The starting design is a nanobody modelled against L-rhamnose mutarotase from Staphylococcaceae, with its CDR3 loop reaching between the target's helices and strands.

Target sequence: MRVELTKYRVKEGKSELVDEWVEYMHNHMDDVLMNLEGEKMFVETIFREAFNNVEYLYWYSVQDDVESDDAVSKTDLDEKHLEYWEKCIDKTFRPEDMKAEIVMIPERIKRAMNYSND

Starting nanobody: QVQLQESGGGLVQPGGSLRLSCAASGFTINPALLSWVRQAPGEGREWVSSILISSGKAFYAKSVKGRFTIARDNVKNTLYLLMDSLKSDDTAVYYCAKQRGFRPGGGGSWGQGTQVTVSS

This is the structural model for those sequences.
């Protein structure tokens, strides 16, 4: 079980485009969830913060330790997502990877994450 | 197991060219989403380029657009970064990364990197 949190900065003036990006993901949630299932990404959550007139996105994920997947192309979703990423994320800002000190997941939920649809 | 191995770095003069390679194993590079990321001494990670293997659509950071080209060889299961018109600011360790989830270069595997040094 690997848990990650990374902080990204939004480009100045792109707040409304981030709103559009978030709405796009909401409107395509079935495809989003299919992607996560295929990659054994158990949780992916995006938090948004405004601080001193600068906006940040915090990208939280919980996934299997071993990256073994049957990669399946989600071409339209991935393409649109990367277009938003390119337009919205300030690539000159150093992404800040945060250390996970404690991971608290009840045993019942851990078992559900390892469930196979055999 | 997903594994990535970068190669092709070296010492080059300003204006020079290099081709970086990323050999992939444990997954088929097509249809995966792959990225090049670099890290200069004392700096954070800087995204360089990504490619959607299925469509061939490529994306570039502003700092390298027009100078760098990302390419693939599905038969050799290899990703390339063709770097032209190199500048001292391009000096960094270059990594390839397989994306997992929705953040480029995140959640997935990284290689050990290959050093590119641009100096006169």
């Amino acid at each position: 079980m690997r848990v990650e949190l990374t902080k990204y900065r939004v480009k100045e003036g792109k707040s409304e485009l981030v709103d559009e990006w978030v709405e796009y993901m909401h409107n395509h949630m079935d495809d989003v969830l299919m992607n996560l299932e295929g990659e054994k990404m158990f949780v992916e959550t995006i938090f948004r913060e405004a601080f001193n007139n600068v906006e940040y996105l915090y990208w939280y994920s919980v996934q299997d330790d071993v990256e073994s997947d049957d990669a399946v192309s989600k071409t339209d979703l991935d393409e649109k997502h990367l277009e938003y990423w390119e337009k919205c994320i300030d690539k000159t800002f150093r992404p800040e990877d945060m250390k996970a000190e404690i991971v608290m997941i009840p045993e019942r939920i851990k078992r559900a994450m390892n469930y196979s649809n055999d | 197991q997903v594994q990535l191995q970068e190669s092709g770095g070296g010492l080059v003069q300003p204006g020079g060219s290099l081709r970086l390679s990323c050999a992939a194993s444990g997954f088929t590079i097509n249809p995966a989403l792959l990225s090049w990321v670099r890290q200069a001494p004392g700096e954070g990670r800087e995204w360089v380029s990504s490619i959607l293997i299925s469509s061939g659509k490529a994306f570039y950071a502003k700092s390298v657009k027009g100078r760098f080209t990302i390419a693939r060889d599905n038969v050799k299961n290899t990703l390339y970064l063709l770097m032209d018109s190199l500048k001292s600011d391009d000096t960094a360790v270059y990594y390839c990364a397989k994306q997992r989830g929705f953040r480029p270069g995140g959640g997935g595997s990284w290689g050990q990197g290959t050093q590119v040094t641009v100096s006169s």

Residues are numbered sequentially along each chain, not by an antibody scheme. Binder F102 lies in a largely hydrophobic pocket that includes target M25, V32, L36 and L77, while CDR2 rests against the acidic helix bearing target D78 and E79. All structures and binding effects here are computed rather than measured.

## Candidate 1: P31Y

Binder P31, in CDR1, rests against target A71 and S73. Is P31Y worth making?

Not for binding; little change is expected, so the starting design remains the parent sequence. The candidate cannot be placed reliably on the target, leaving the tyrosine's contacts unknown.

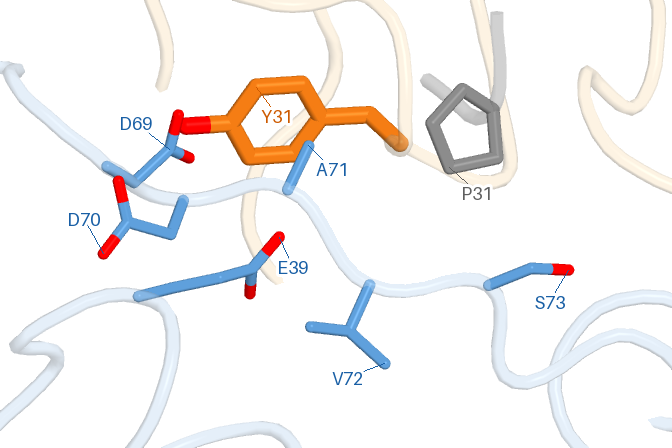
P31Y laid onto the parent's pose near target A71 and S73, with the old side chain gray, the new one orange and target residues blue. Dashes in these pictures mark polar contacts in a single prediction; some don't hold up in repeat predictions, and the text doesn't count them.

## Candidate 2: R103K

Binder R103, in CDR3, forms a salt bridge with target E4, hydrogen-bonds to T6 and touches Y8, W59 and W85. What does R103K do to affinity?

It raises predicted affinity and is carried forward. Lysine keeps those contacts except W85 and adds a backbone hydrogen bond to target E44. Its slimmer tip may let the loop settle better while preserving the charge.

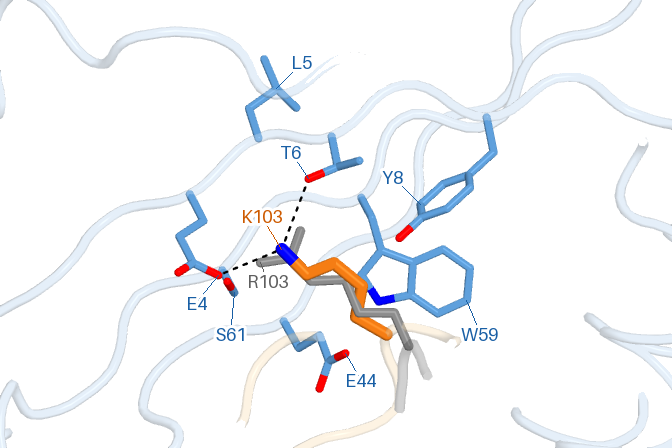
R103K among target E4, T6, Y8, E44 and W59.

## Candidate 3: S55K

Binder S55, in CDR2, has no lasting contact with the target. Is it true that S55K would impair recognition?

Not true; recognition is predicted to improve, and S55K joins the parent sequence. Lysine lies against target T75 and forms salt bridges with D76 and E79, probably because it has the reach and charge that serine lacks. Elsewhere, binder G44 gains a backbone hydrogen bond to target R94.

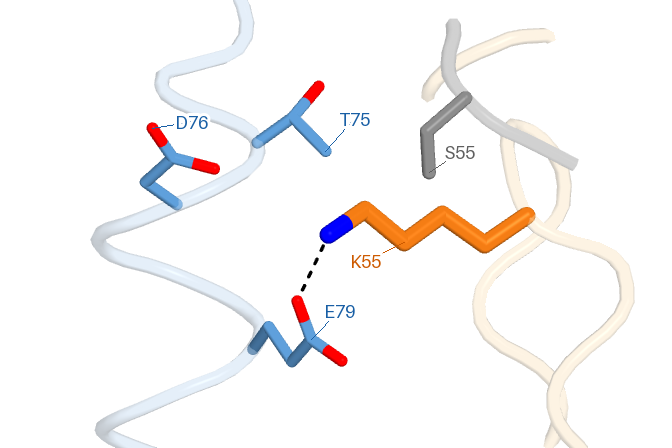
S55K beside target T75, D76 and E79.

## Candidate 4: K103R

Binder K103 engages target E4, T6, Y8 and W59, and its backbone bonds to E44. Is the reversal K103R likely to harm binding?

Yes, a large loss is predicted, so lysine stays. Arginine keeps the other contacts but loses the bond to E44. As in the earlier comparison, shape seems to separate these equally charged residues.

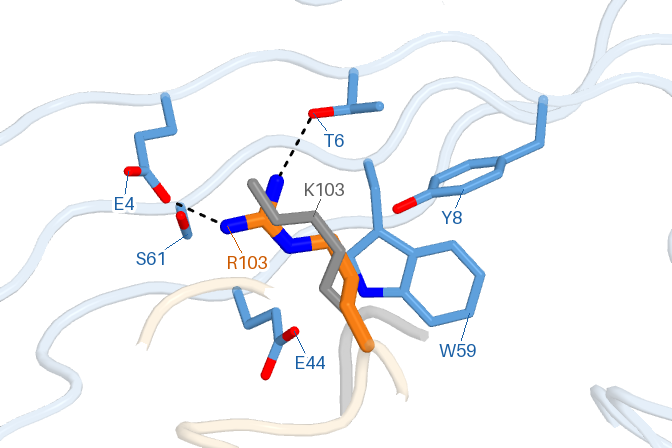
K103R with target E4, T6, Y8, E44 and W59.

## Candidate 5: L33D

Binder L33, in CDR1, leans on target L82. Would L33D be worthwhile?

Probably not; binding is predicted to fall sharply, and leucine is retained. Aspartate gives up the L82 contact and sits near target D78, while binder K55 loses its salt bridge to target E79. Repulsion from the acidic helix, together with lost packing, is the likely cause.

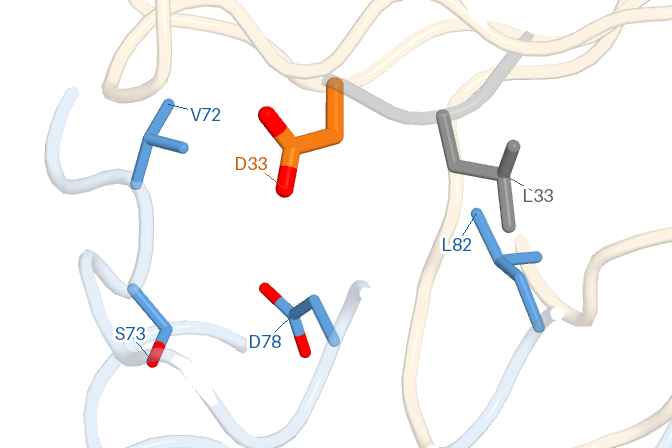
L33D near target D78 and L82.

## Candidate 6: G101Y

The backbone of binder G101, in CDR3, hydrogen-bonds to target E39. How does G101Y affect affinity?

It greatly lowers predicted affinity and is set aside. No dependable pose emerges, so contacts cannot explain the loss. The loop may need glycine's small size or flexibility here.

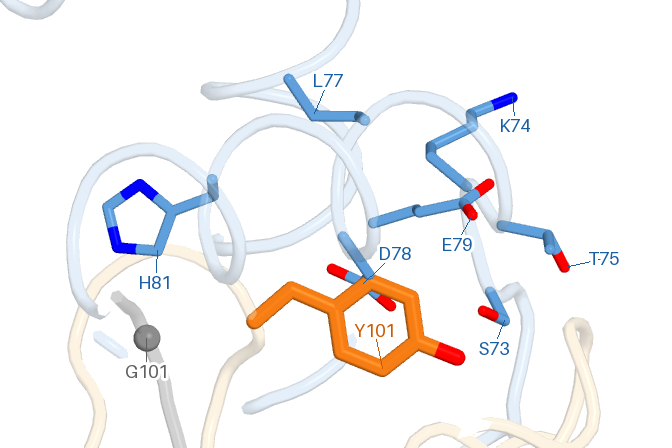
G101Y laid onto the parent's pose near target K74, L77, D78 and H81.

## Candidate 7: P104L

In the parent sequence, CDR3 residue P104 nestles against target Y8, W59 and W85, with a backbone hydrogen bond to Y8. P104L would impair recognition: true or false?

True; modelled recognition is severely impaired, so proline stays. Leucine keeps the backbone bond and the W85 contact but no longer packs against Y8 or W59. Binder E43, G44 and E46 also lose contacts with target R94. Proline's compact ring probably both fits the aromatic cluster and shapes the loop.

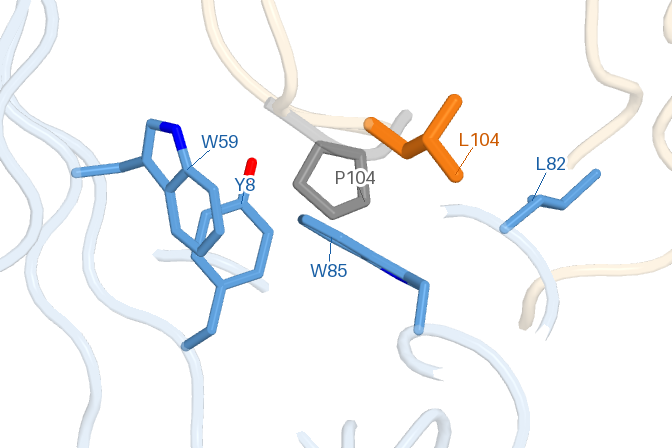
P104L among target Y8, W59, L82 and W85.

## Candidate 8: K98L

Binder K98, at the base of CDR3, now forms salt bridges with target E39, E67 and D69. Is K98L likely to be harmful?

Yes, it is predicted to be very harmful to binding and is not adopted. The candidate's placement is uncertain, but leucine cannot form salt bridges, so losing the charge beside this acidic patch is a plausible cause.

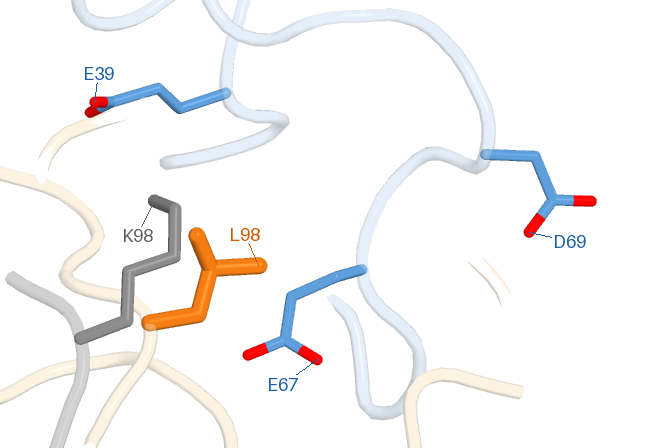
K98L with target E39, E67 and D69.

## Candidate 9: G105P

Binder G105, in CDR3, makes no consistent contact with the target. Is G105P worth it?

Probably, yes. A large gain in binding is predicted, and this becomes the parent sequence. Proline settles against target L82 and W85. Other contacts shift: binder L52 replaces binder F59 against target L82, and binder K103 gains a hydrogen bond to target S61. The ring likely covers hydrophobic surface while stiffening the loop.

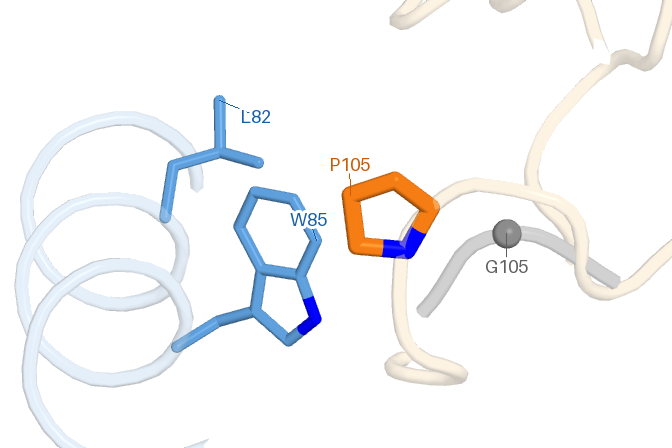
G105P beside target L82 and W85.

## Candidate 10: R100N

Binder R100, in CDR3, hydrogen-bonds to the backbone of target E39, K40 and D64 and touches M41, Q63 and E67, though it lies near the like-charged R2. What does R100N do to affinity?

It lowers computed affinity, so arginine remains. Asparagine bonds to target Q63 and E67 but loses the bonds to the target's backbone. Those apparently matter more than relief from the nearby positive charge.

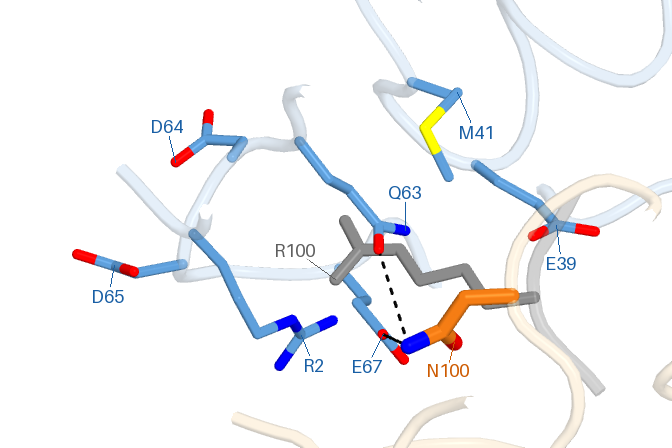
R100N among target R2, E39, Q63, D64 and E67.

## Candidate 11: S54A

Binder S54, in CDR2, touches target T75. Is it true that S54A would impair recognition?

Not true; predicted recognition stays about steady, and the parent sequence is unchanged. Alanine also touches T75, suggesting that the serine hydroxyl contributes little.

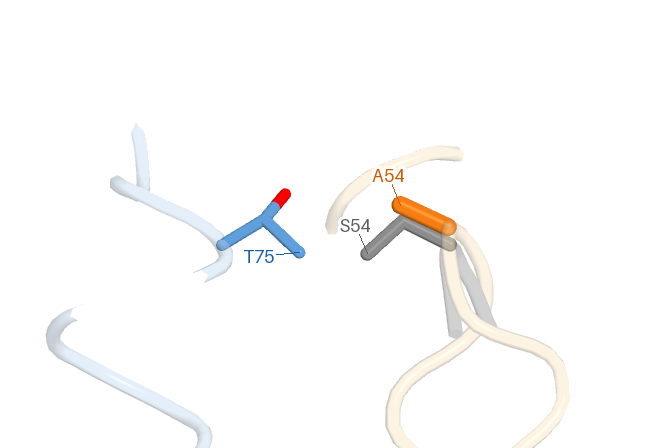
S54A next to target T75.

## Candidate 12: K55N

Binder K55 lies against target T75 and pairs with the charges of D76 and E79. Is K55N likely to hurt binding?

Yes, weaker binding is expected, and lysine is kept. Asparagine offers a hydrogen bond to E79 in place of the salt bridges. With serine also ranking below lysine, this site appears to favor a long, positive side chain over a short polar one.

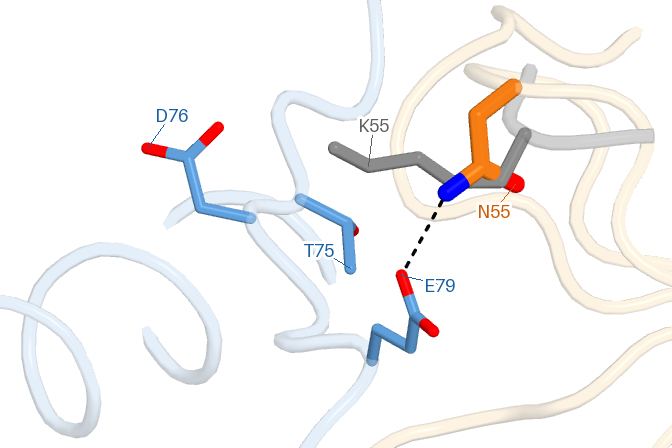
K55N near target T75, D76 and E79.

## Candidate 13: P105W

Binder P105 sits against target L82 and W85. Is P105W a substitution worth making?

Probably not; binding is predicted to fall, so proline stays. Tryptophan keeps W85 and reaches target Y8, I89, K91 and P95, but leaves L82. Binder R45 also loses its contact with target P95. The broader reach seems not to compensate for proline's fit and backbone restraint.

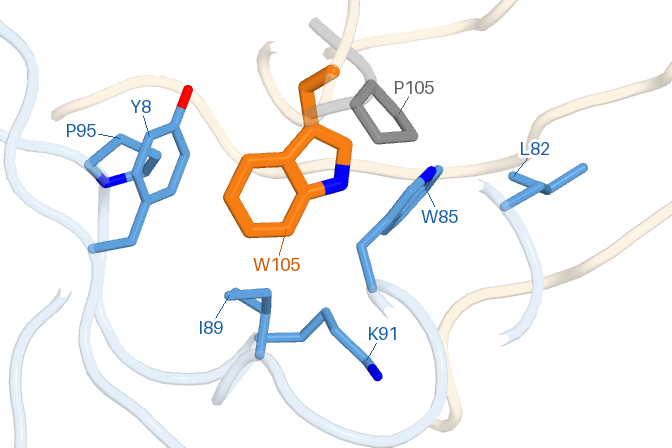
P105W among target Y8, L82, W85, I89, K91 and P95.

## Candidate 14: L33T

Binder L33 still rests on target L82. What happens to affinity with L33T?

Predicted affinity is essentially unchanged, and the parent sequence keeps leucine. Threonine preserves the L82 contact. Set beside the aspartate result, this suggests that a smaller, more polar residue is tolerated if it is uncharged and still packs.

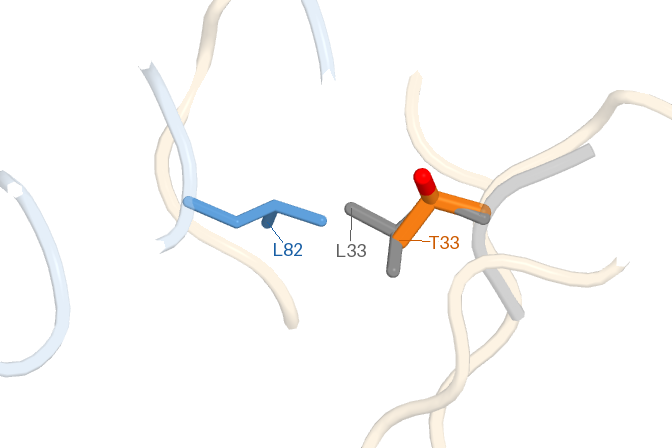
L33T beside target L82.

## Candidate 15: G101Y

Binder G101 retains its backbone bond to target E39 in a parent sequence that now carries P105. In this setting, G101Y would impair recognition: true?

True; recognition is predicted to suffer greatly, and glycine stays. Tyrosine keeps the E39 bond and touches target D78, but the nanobody shifts, and binder R100 loses its bond to the backbone of target E39. Making room for the ring probably displaces the loop.

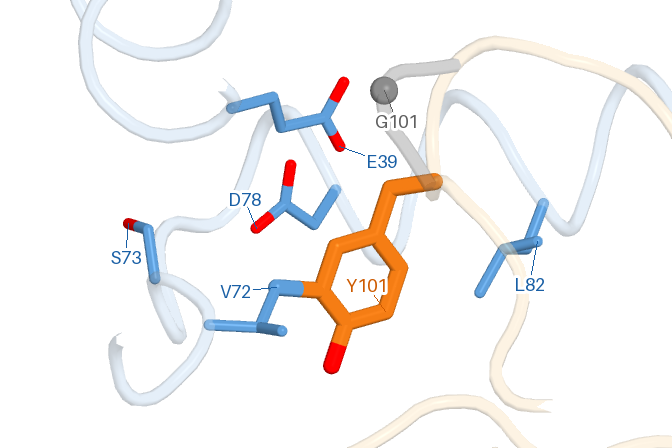
G101Y with the parent binder laid onto the new pose, near target E39, D78 and L82.

## Candidate 16: F102R

Binder F102, in CDR3, is surrounded by target M25, V32, N35, L36, K74, L77 and H81, with backbone bonds to E44 and H81. Is F102R likely to be harmful?

Yes, a loss of binding is predicted, and phenylalanine is retained. Arginine keeps the backbone bonds, still touches M25 and V32, hydrogen-bonds to N35 and forms a salt bridge with target D78. However, it loses packing against L36, K74, L77 and H81, and the polar gains probably do not repay placing a charge in this greasy pocket.

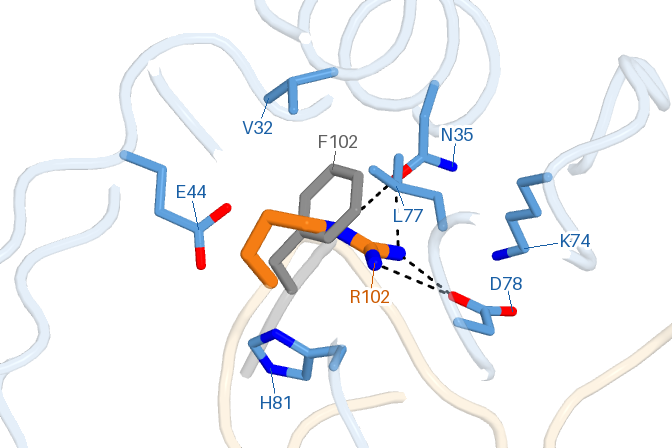
F102R among target V32, N35, L77, D78 and H81.

## The resulting design

The best design overall is candidate 9, which carries S55K/R103K/G105P and is predicted to bind far better than the start, with a confidently modelled interface.

Final nanobody: QVQLQESGGGLVQPGGSLRLSCAASGFTINPALLSWVRQAPGEGREWVSSILISKGKAFYAKSVKGRFTIARDNVKNTLYLLMDSLKSDDTAVYYCAKQRGFKPPGGGSWGQGTQVTVSS

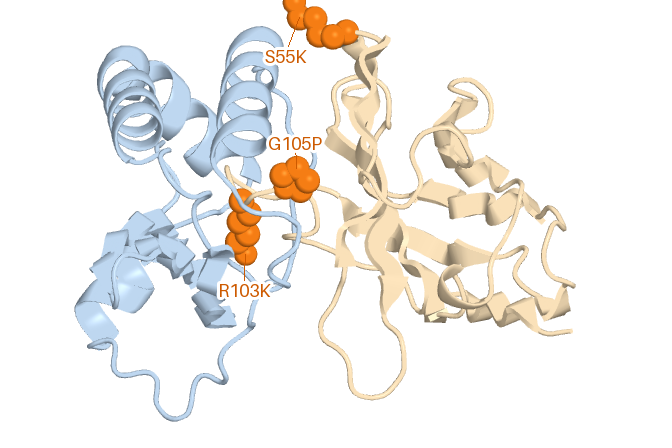
The whole final complex, with the target pale blue, the binder pale orange and the side chains that differ from the start as orange spheres.

## What this target wants

The predictions favor a closely fitted CDR3. On the binder, that means a positive K98 near target E67, a long R100 reaching the target's backbone, a small G101 and an aromatic F102 in the hydrophobic pocket. Lysine is preferred to arginine at binder position 103, beside target E4, and prolines at 104 and 105 suit the surface formed by target Y8, W59, L82 and W85.

Along the acidic helix, the predictions favor lysine at binder position 55, facing target D76 and E79, and an uncharged residue at 33 that can touch target L82. Binder position 54 accepts serine or alanine.

The changes to avoid, by these predictions, are a negative charge at binder position 33, loss of the long positive side chains at 55, 98 or 100, arginine at 102, and bulky replacements at 101, 104 or 105.